A binder for the bacterial toxin HigB-2 has to cover a chemically mixed surface, where hydrophobic side chains from both ends of the toxin's chain lie among charged residues and exposed backbone. The problem is to bury the greasy parts without stripping water from polar groups that then find no partner. Every structure and outcome here is computed, not measured.

The target sequence: MVIIETPIFTRRIQAVLADDEYRLLQDQLVQQPDAGKIIPGSGGLRKLRWSADGRGKRGGIRVIYYWFVSPEVILMLFAYPKNERDDLTTDQLKQLKKIVEGEFR

The starting design, a 79-residue minibinder: SKKEKKEEGLKKLVEFVKKFYKEMGKEQHYYKPKSPLTEKEKEIQKKFKKPFRKILKKYGFSDRAINLWVYVVFKEPNQ

Predicted structure:
Amino acid sequence: MVIIETPIFTRRIQAVLADDEYRLLQDQLVQQPDAGKIIPGSGGLRKLRWSADGRGKRGGIRVIYYWFVSPEVILMLFAYPKNERDDLTTDQLKQLKKIVEGEFR
Amino acid sequence: SKKEKKEEGLKKLVEFVKKFYKEMGKEQHYYKPKSPLTEKEKEIQKKFKKPFRKILKKYGFSDRAINLWVYVVFKEPNQ
Repeated sequence: MVIIETPIFTRRIQAVLADDEYRLLQDQLVQQPDAGKIIPGSGGLRKLRWSADGRGKRGGIRVIYYWFVSPEVILMLFAYPKNERDDLTTDQLKQLKKIVEGEFR
Repeated sequence: SKKEKKEEGLKKLVEFVKKFYKEMGKEQHYYKPKSPLTEKEKEIQKKFKKPFRKILKKYGFSDRAINLWVYVVFKEPNQ
């Protein structure tokens, strides 16, 4: 399993998680790549609700990613704290879908 | 088919990225360092970039797609 980050994801995840917390997130995704639910109408983008132990309700984040089942790549696309918004807009999802389907494939 | 060629290209990409990560001293799943790359790490990146582009071009990826893959695979931590 290979995890690859977009530049936007890297910036966002560094703002919301410490390195050791992010490593726990990565390990959980490697063990269960389908842990995030498929976002309806997104062409396979997944949203994972996650929090580090000891952060409680306020420490929750959302991770948007794409899982290439074969050859087993996880493309980390976006991350945000849950108190910022619950969902991405339709336009944001279309842009992420376009990037995955049009630019990386 | 064109779809099958790109699927094989993605398999080659994964094999290549695993080899690149191993040379960088990184685990199987990506761990991004906080500091700028060392001179040795920069040399490893230069060594891998050109063959990486060649592989993706061989397997039918557009120049735009190749540039995006290079950007996300070889991106420095502070970009």

Each round makes one swap in the reference, the best binder so far, and only a swap that scores above it is carried forward.

Round 1 is R64L, in the binder's third helix, where Arg64 lies against target Glu103. The variant scores level with the reference. Leucine rests on the same glutamate, which suggests that the positive charge adds little here.

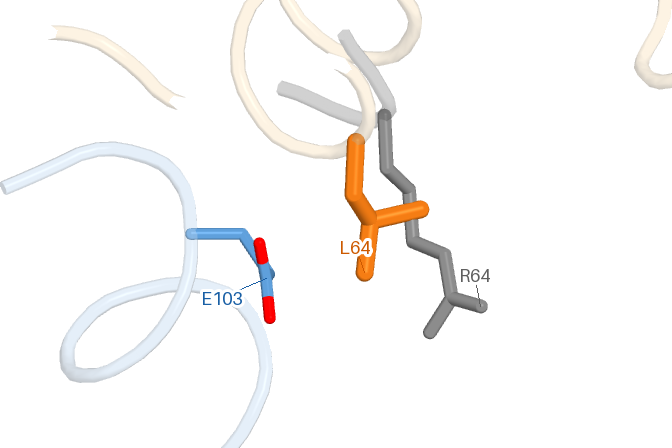
R64L beside target Glu103, with the old side chain gray, the new one orange and target residues blue. In every panel, a dashed line is a polar contact in that particular model; the description keeps to bonds found in a majority of the models.

Round 2, Y21F, takes the hydroxyl off a first-helix tyrosine that contacts target Val2 and hydrogen-bonds to the backbone of Ile3. The calculation is indifferent. Phenylalanine only grazes those residues, while binder Tyr30 gains contact with target Arg23, so the lost bond is probably either minor or compensated.

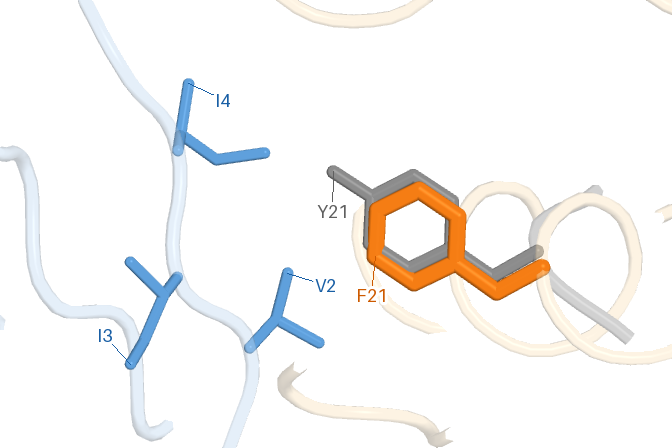
Y21F with target Val2, Ile3 and Ile4.

In round 3, F61Y adds a hydroxyl to a loop residue that brushes target Phe104. The modelled interaction is essentially unchanged. Tyrosine lightly touches target Glu103, Phe104 and Arg105, and binder Trp69 gains a hydrogen bond to the Glu103 backbone. The hydroxyl seems merely tolerated.

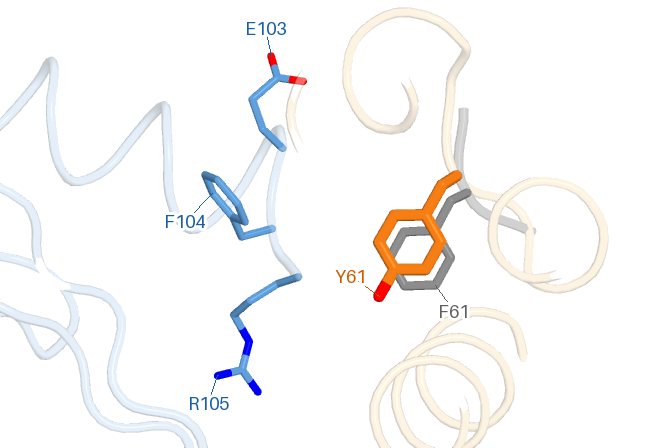
F61Y with target Glu103, Phe104 and Arg105.

Round 4 brings Q28Y to a loop glutamine in marginal contact with target Val2. The result is a tie. The ring only skims target Met1 and Val2, presumably burying too little to matter.

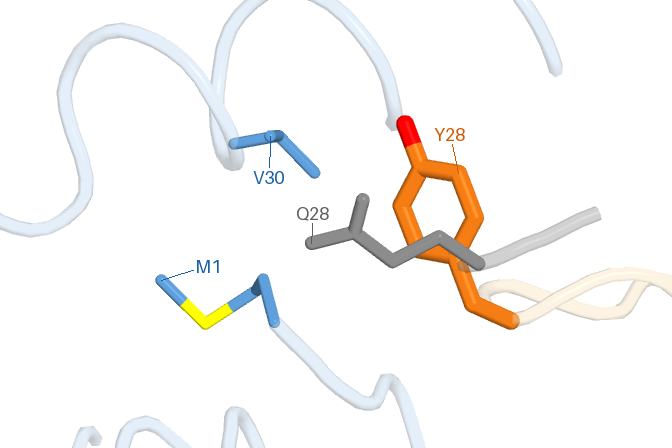
Q28Y with target Met1 and Val30.

Round 5, F61L, replaces the ring at the edge of target Phe104 with a branched aliphatic group. It underperforms in silico. No reliable pose emerges, so contacts cannot explain the loss, though hydrophobicity alone appears insufficient here.

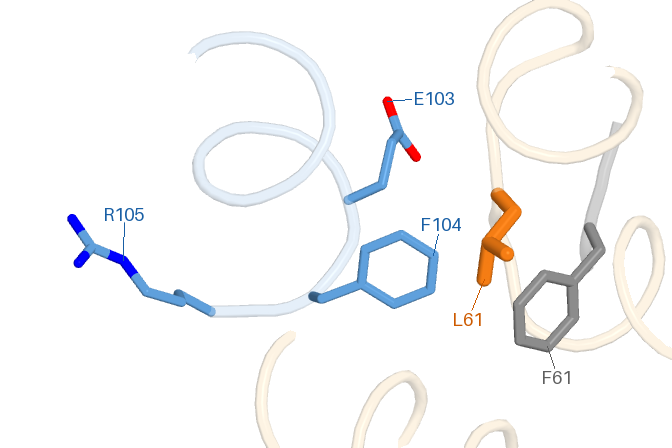
F61L near target Glu103, Phe104 and Arg105.

Round 6 tries Q28I at the glutamine that grazes target Val2. The score stays about the same. Isoleucine, like tyrosine, hardly reaches target Met1 and Val2, as one would expect of a peripheral position.

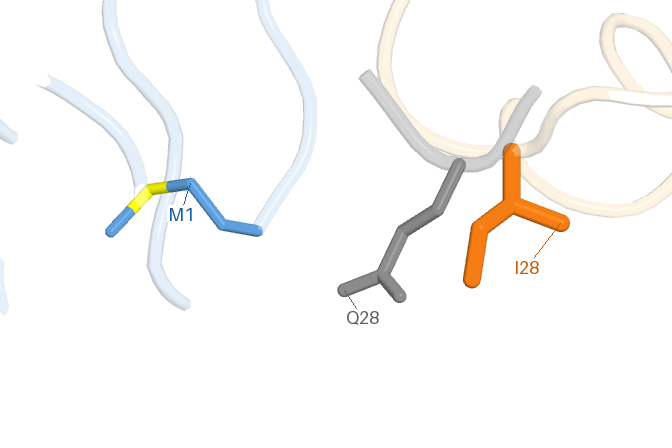
Q28I beside target Met1.

Round 7 is V72S, in the third helix, where valine sits against target Ile4, Thr6 and Phe104. The modelled interface improves, and this becomes the reference. Serine keeps the Ile4 contact and hydrogen-bonds to the backbone of target Glu5. The pose shifts: binder Leu68 trades target Glu103 for Thr6, and binder Tyr71 meets target Thr10 and hydrogen-bonds to it. A small hydroxyl probably suits this spot because it can satisfy backbone that valine cannot.

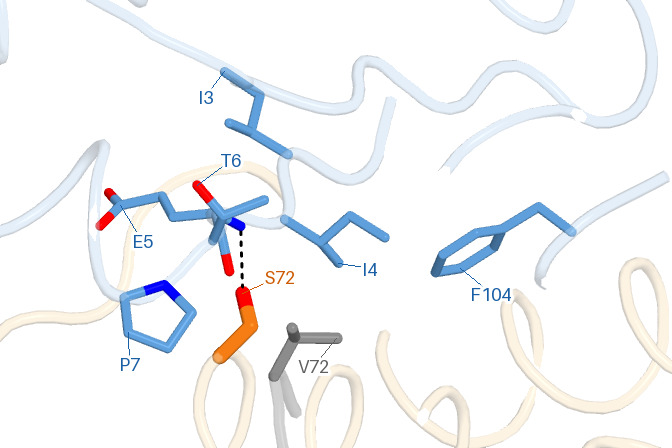
V72S among target Ile3 through Pro7 and Phe104.

Round 8 makes F61N, with binder Phe61 now just touching target Glu103. The variant scores below the reference. Asparagine makes the same faint contact, so the contacts give no explanation, but the tyrosine, leucine and asparagine results together suggest a need for an aromatic ring.

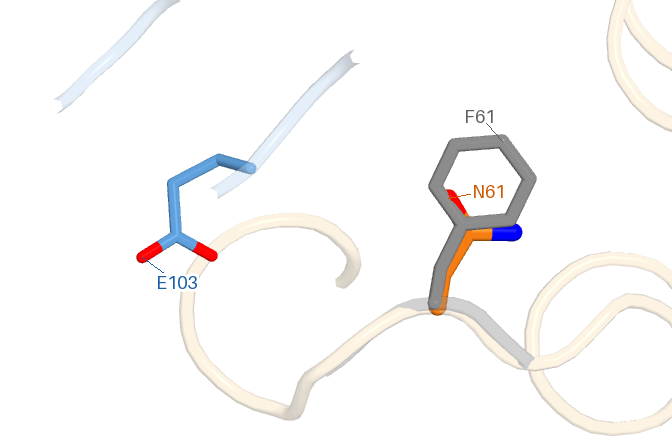
F61N beside target Glu103.

In round 9, V14T alters a first-helix valine nestled against target Val2 and Pro71. The modelled interaction gets weaker. Threonine keeps both contacts and binder Tyr71 reaches target Thr6, but binder Leu10 leaves target Phe68. With shape nearly conserved, the likely cost is a hydroxyl in nonpolar surroundings.

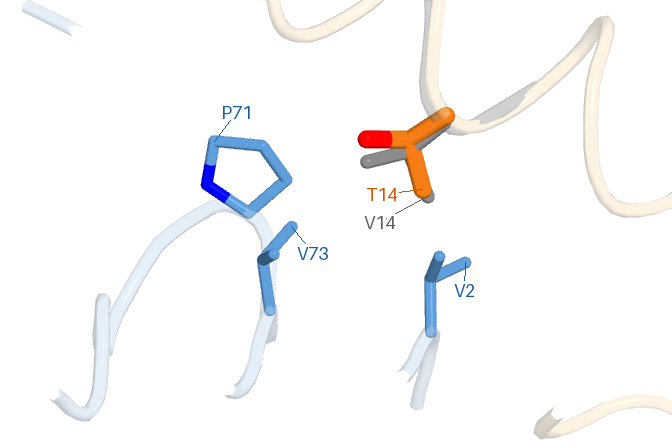
V14T with target Val2, Pro71 and Val73.

Round 10, S72E, changes the serine that touches target Ile4 and bonds to the Glu5 backbone. The variant scores far below the reference. It has no dependable pose to inspect, but a long, charged side chain plausibly fits poorly so close to the target's strand and its acidic Glu5.

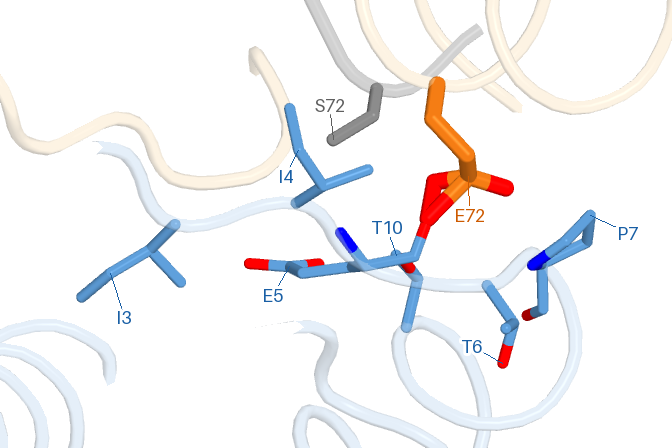
S72E among target Ile3 through Pro7 and Thr10.

Round 11 is V14F, at the valine facing target Val2 and Pro71. It is disfavored by the calculation. The ring keeps Pro71 but exchanges Val2 for target Val73. Binder Lys11 loses Pro71, binder Lys32 loses its salt bridge to target Asp19, and binder Tyr71 moves from target Thr10 to Thr6. The extra bulk seems to disturb how the binder sits.

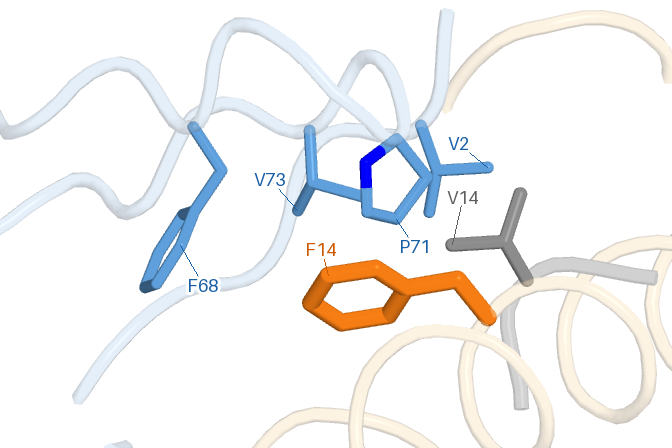
V14F with target Val2, Phe68, Pro71 and Val73.

Round 12, W69L, replaces a third-helix tryptophan resting on target Ile4 and Phe104. The variant outperforms the reference in silico and takes its place. Leucine holds both contacts, and binder Tyr30 picks up target Arg23. A compact aliphatic group may simply fit this hydrophobic patch more easily.

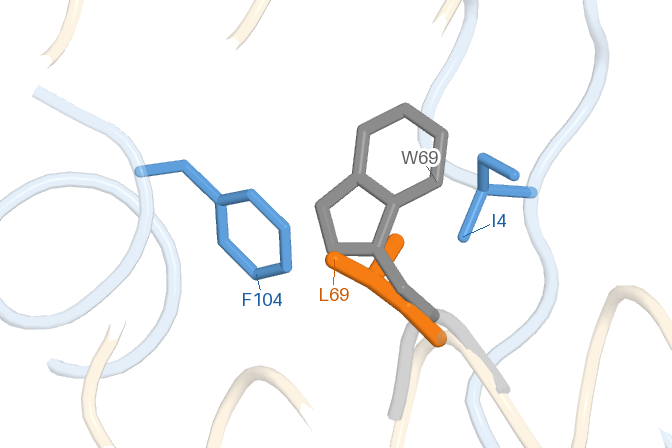
W69L against target Ile4 and Phe104.

Round 13 tests R64H at the arginine lying on target Glu103. The modelled interface is about as good as before. Histidine hydrogen-bonds to Glu103 and binder Lys6 meets target Arg105, yet with three different side chains performing alike, position 64 looks permissive.

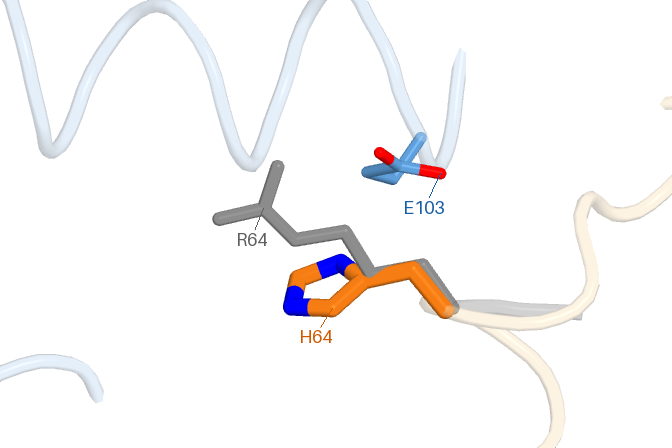
R64H beside target Glu103.

In round 14, K34H changes a loop lysine that has no persistent target contact in the reference. The two score alike. Histidine leans on target Gln14 and hydrogen-bonds to it, and binder Lys6 again meets target Arg105. Such contacts may do little more than replace those with water.

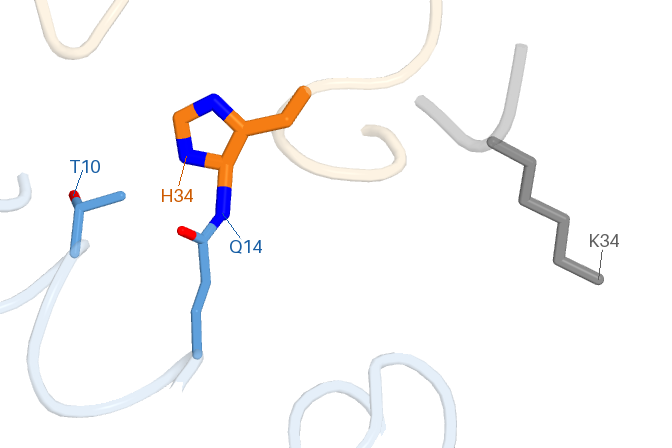
K34H near target Thr10 and Gln14, with the old binder laid onto the new pose.

Round 15 is E27D, at a binder loop glutamate lying near the like-charged target Asp27. The modelled interaction gets stronger, and the swap is kept. The new aspartate has no lasting target contact, but binder His29 now rests on target Met1 and pairs backbone to backbone with Ile3, while binder Lys6 bonds to the backbone of target Glu103. Binder Leu10, Tyr30 and Arg64 give up packing against target Val73, Arg23 and Glu103, respectively. Shortening the acid may ease repulsion and let the loop settle against the target's strand.

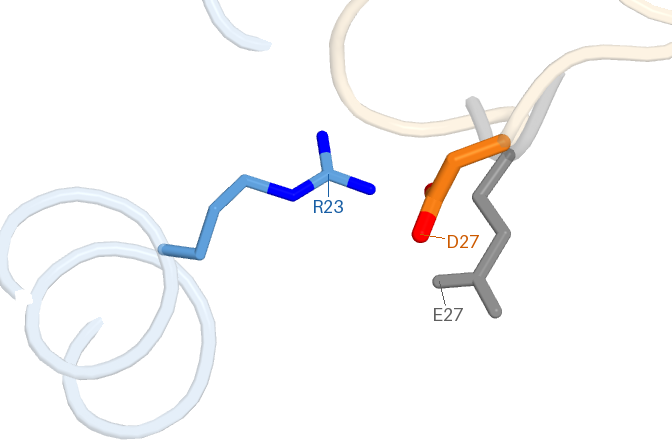
E27D with target Arg23.

Round 16, L69Y, swaps the leucine on target Ile4 and Phe104. The modelled interface deteriorates sharply. Tyrosine touches both, but the new His29 and Lys6 contacts disappear. Binder Lys34 gains a salt bridge to target Asp20, and binder Arg64 and Tyr71 engage target Glu103 and Thr10, without making up the loss. As with tryptophan, a large ring probably keeps the binder from seating well.

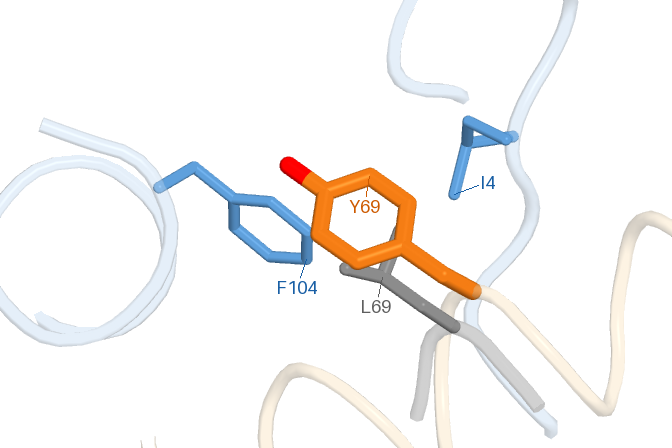
L69Y against target Ile4 and Phe104.

Round 17 makes V14A, shortening the side chain on target Val2 and Pro71. It scores below the reference. Alanine reaches only Pro71, and the hydrogen bonds from binder Lys6, His29 and Tyr30 to target Glu103, Ile3 and Glu5 are lost, although binder Tyr71 and Ser72 add packing. Alanine appears too small to span the patch.

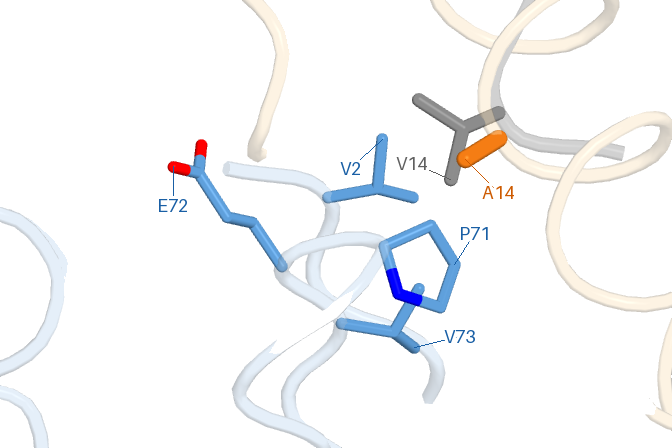
V14A with target Val2, Pro71, Glu72 and Val73.

Round 18, K6E, reverses the charge of the first-helix lysine bonded to the backbone of target Glu103. The calculation strongly disfavors it. Glutamate loses that bond and lies against target Arg105. Among other rearrangements, binder Tyr30 leaves target Glu5 for target Asp27, and binder Leu68 loses target Thr6. A carboxylate cannot donate to a backbone carbonyl, and repulsion from Glu103 may add to the cost.

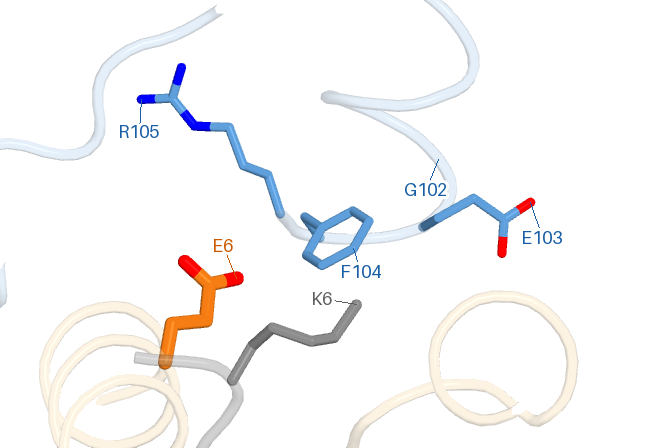
K6E with target Gly102 through Arg105.

The best design carries E27D/W69L/V72S and scores far above the start, with a confidently predicted interface: SKKEKKEEGLKKLVEFVKKFYKEMGKDQHYYKPKSPLTEKEKEIQKKFKKPFRKILKKYGFSDRAINLLVYSVFKEPNQ

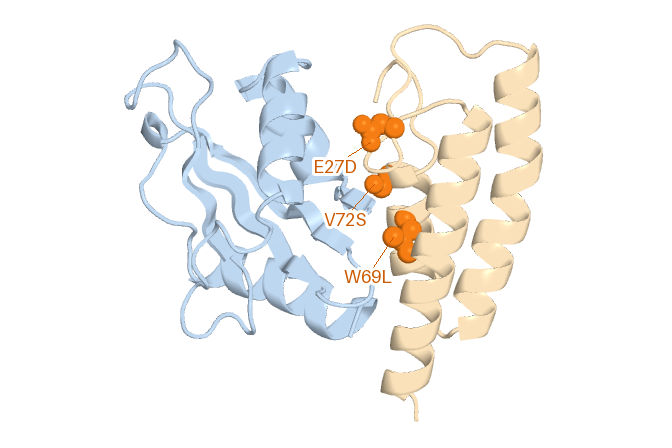
The final complex, target pale blue and binder pale orange, with the E27D/W69L/V72S side chains as orange spheres.

The predictions favor a binder that covers two hydrophobic patches with moderately sized aliphatic side chains. Binder Leu10, Val14 and Val17 cover target Val2, Phe68 and Pro71, while binder Leu68 and Leu69 cover target Ile4, Thr6, Pro7 and Phe104. Valine at 14 outscores the smaller, larger and more polar alternatives tried, leucine at 69 outscores both aromatics, and position 61 does best with an aromatic ring.

Around that core, the calculations favor hydrogen bonds to target backbone: a small hydroxyl at binder position 72 for Glu5, a lysine at 6 for Glu103, and the main chain at 29 for Ile3, apparently helped by the shorter acid at 27. Binder positions 21, 28, 34 and 64 tolerate the swaps tried. The choices most worth avoiding, by these predictions, are glutamate at 6 or 72 and tyrosine at 69.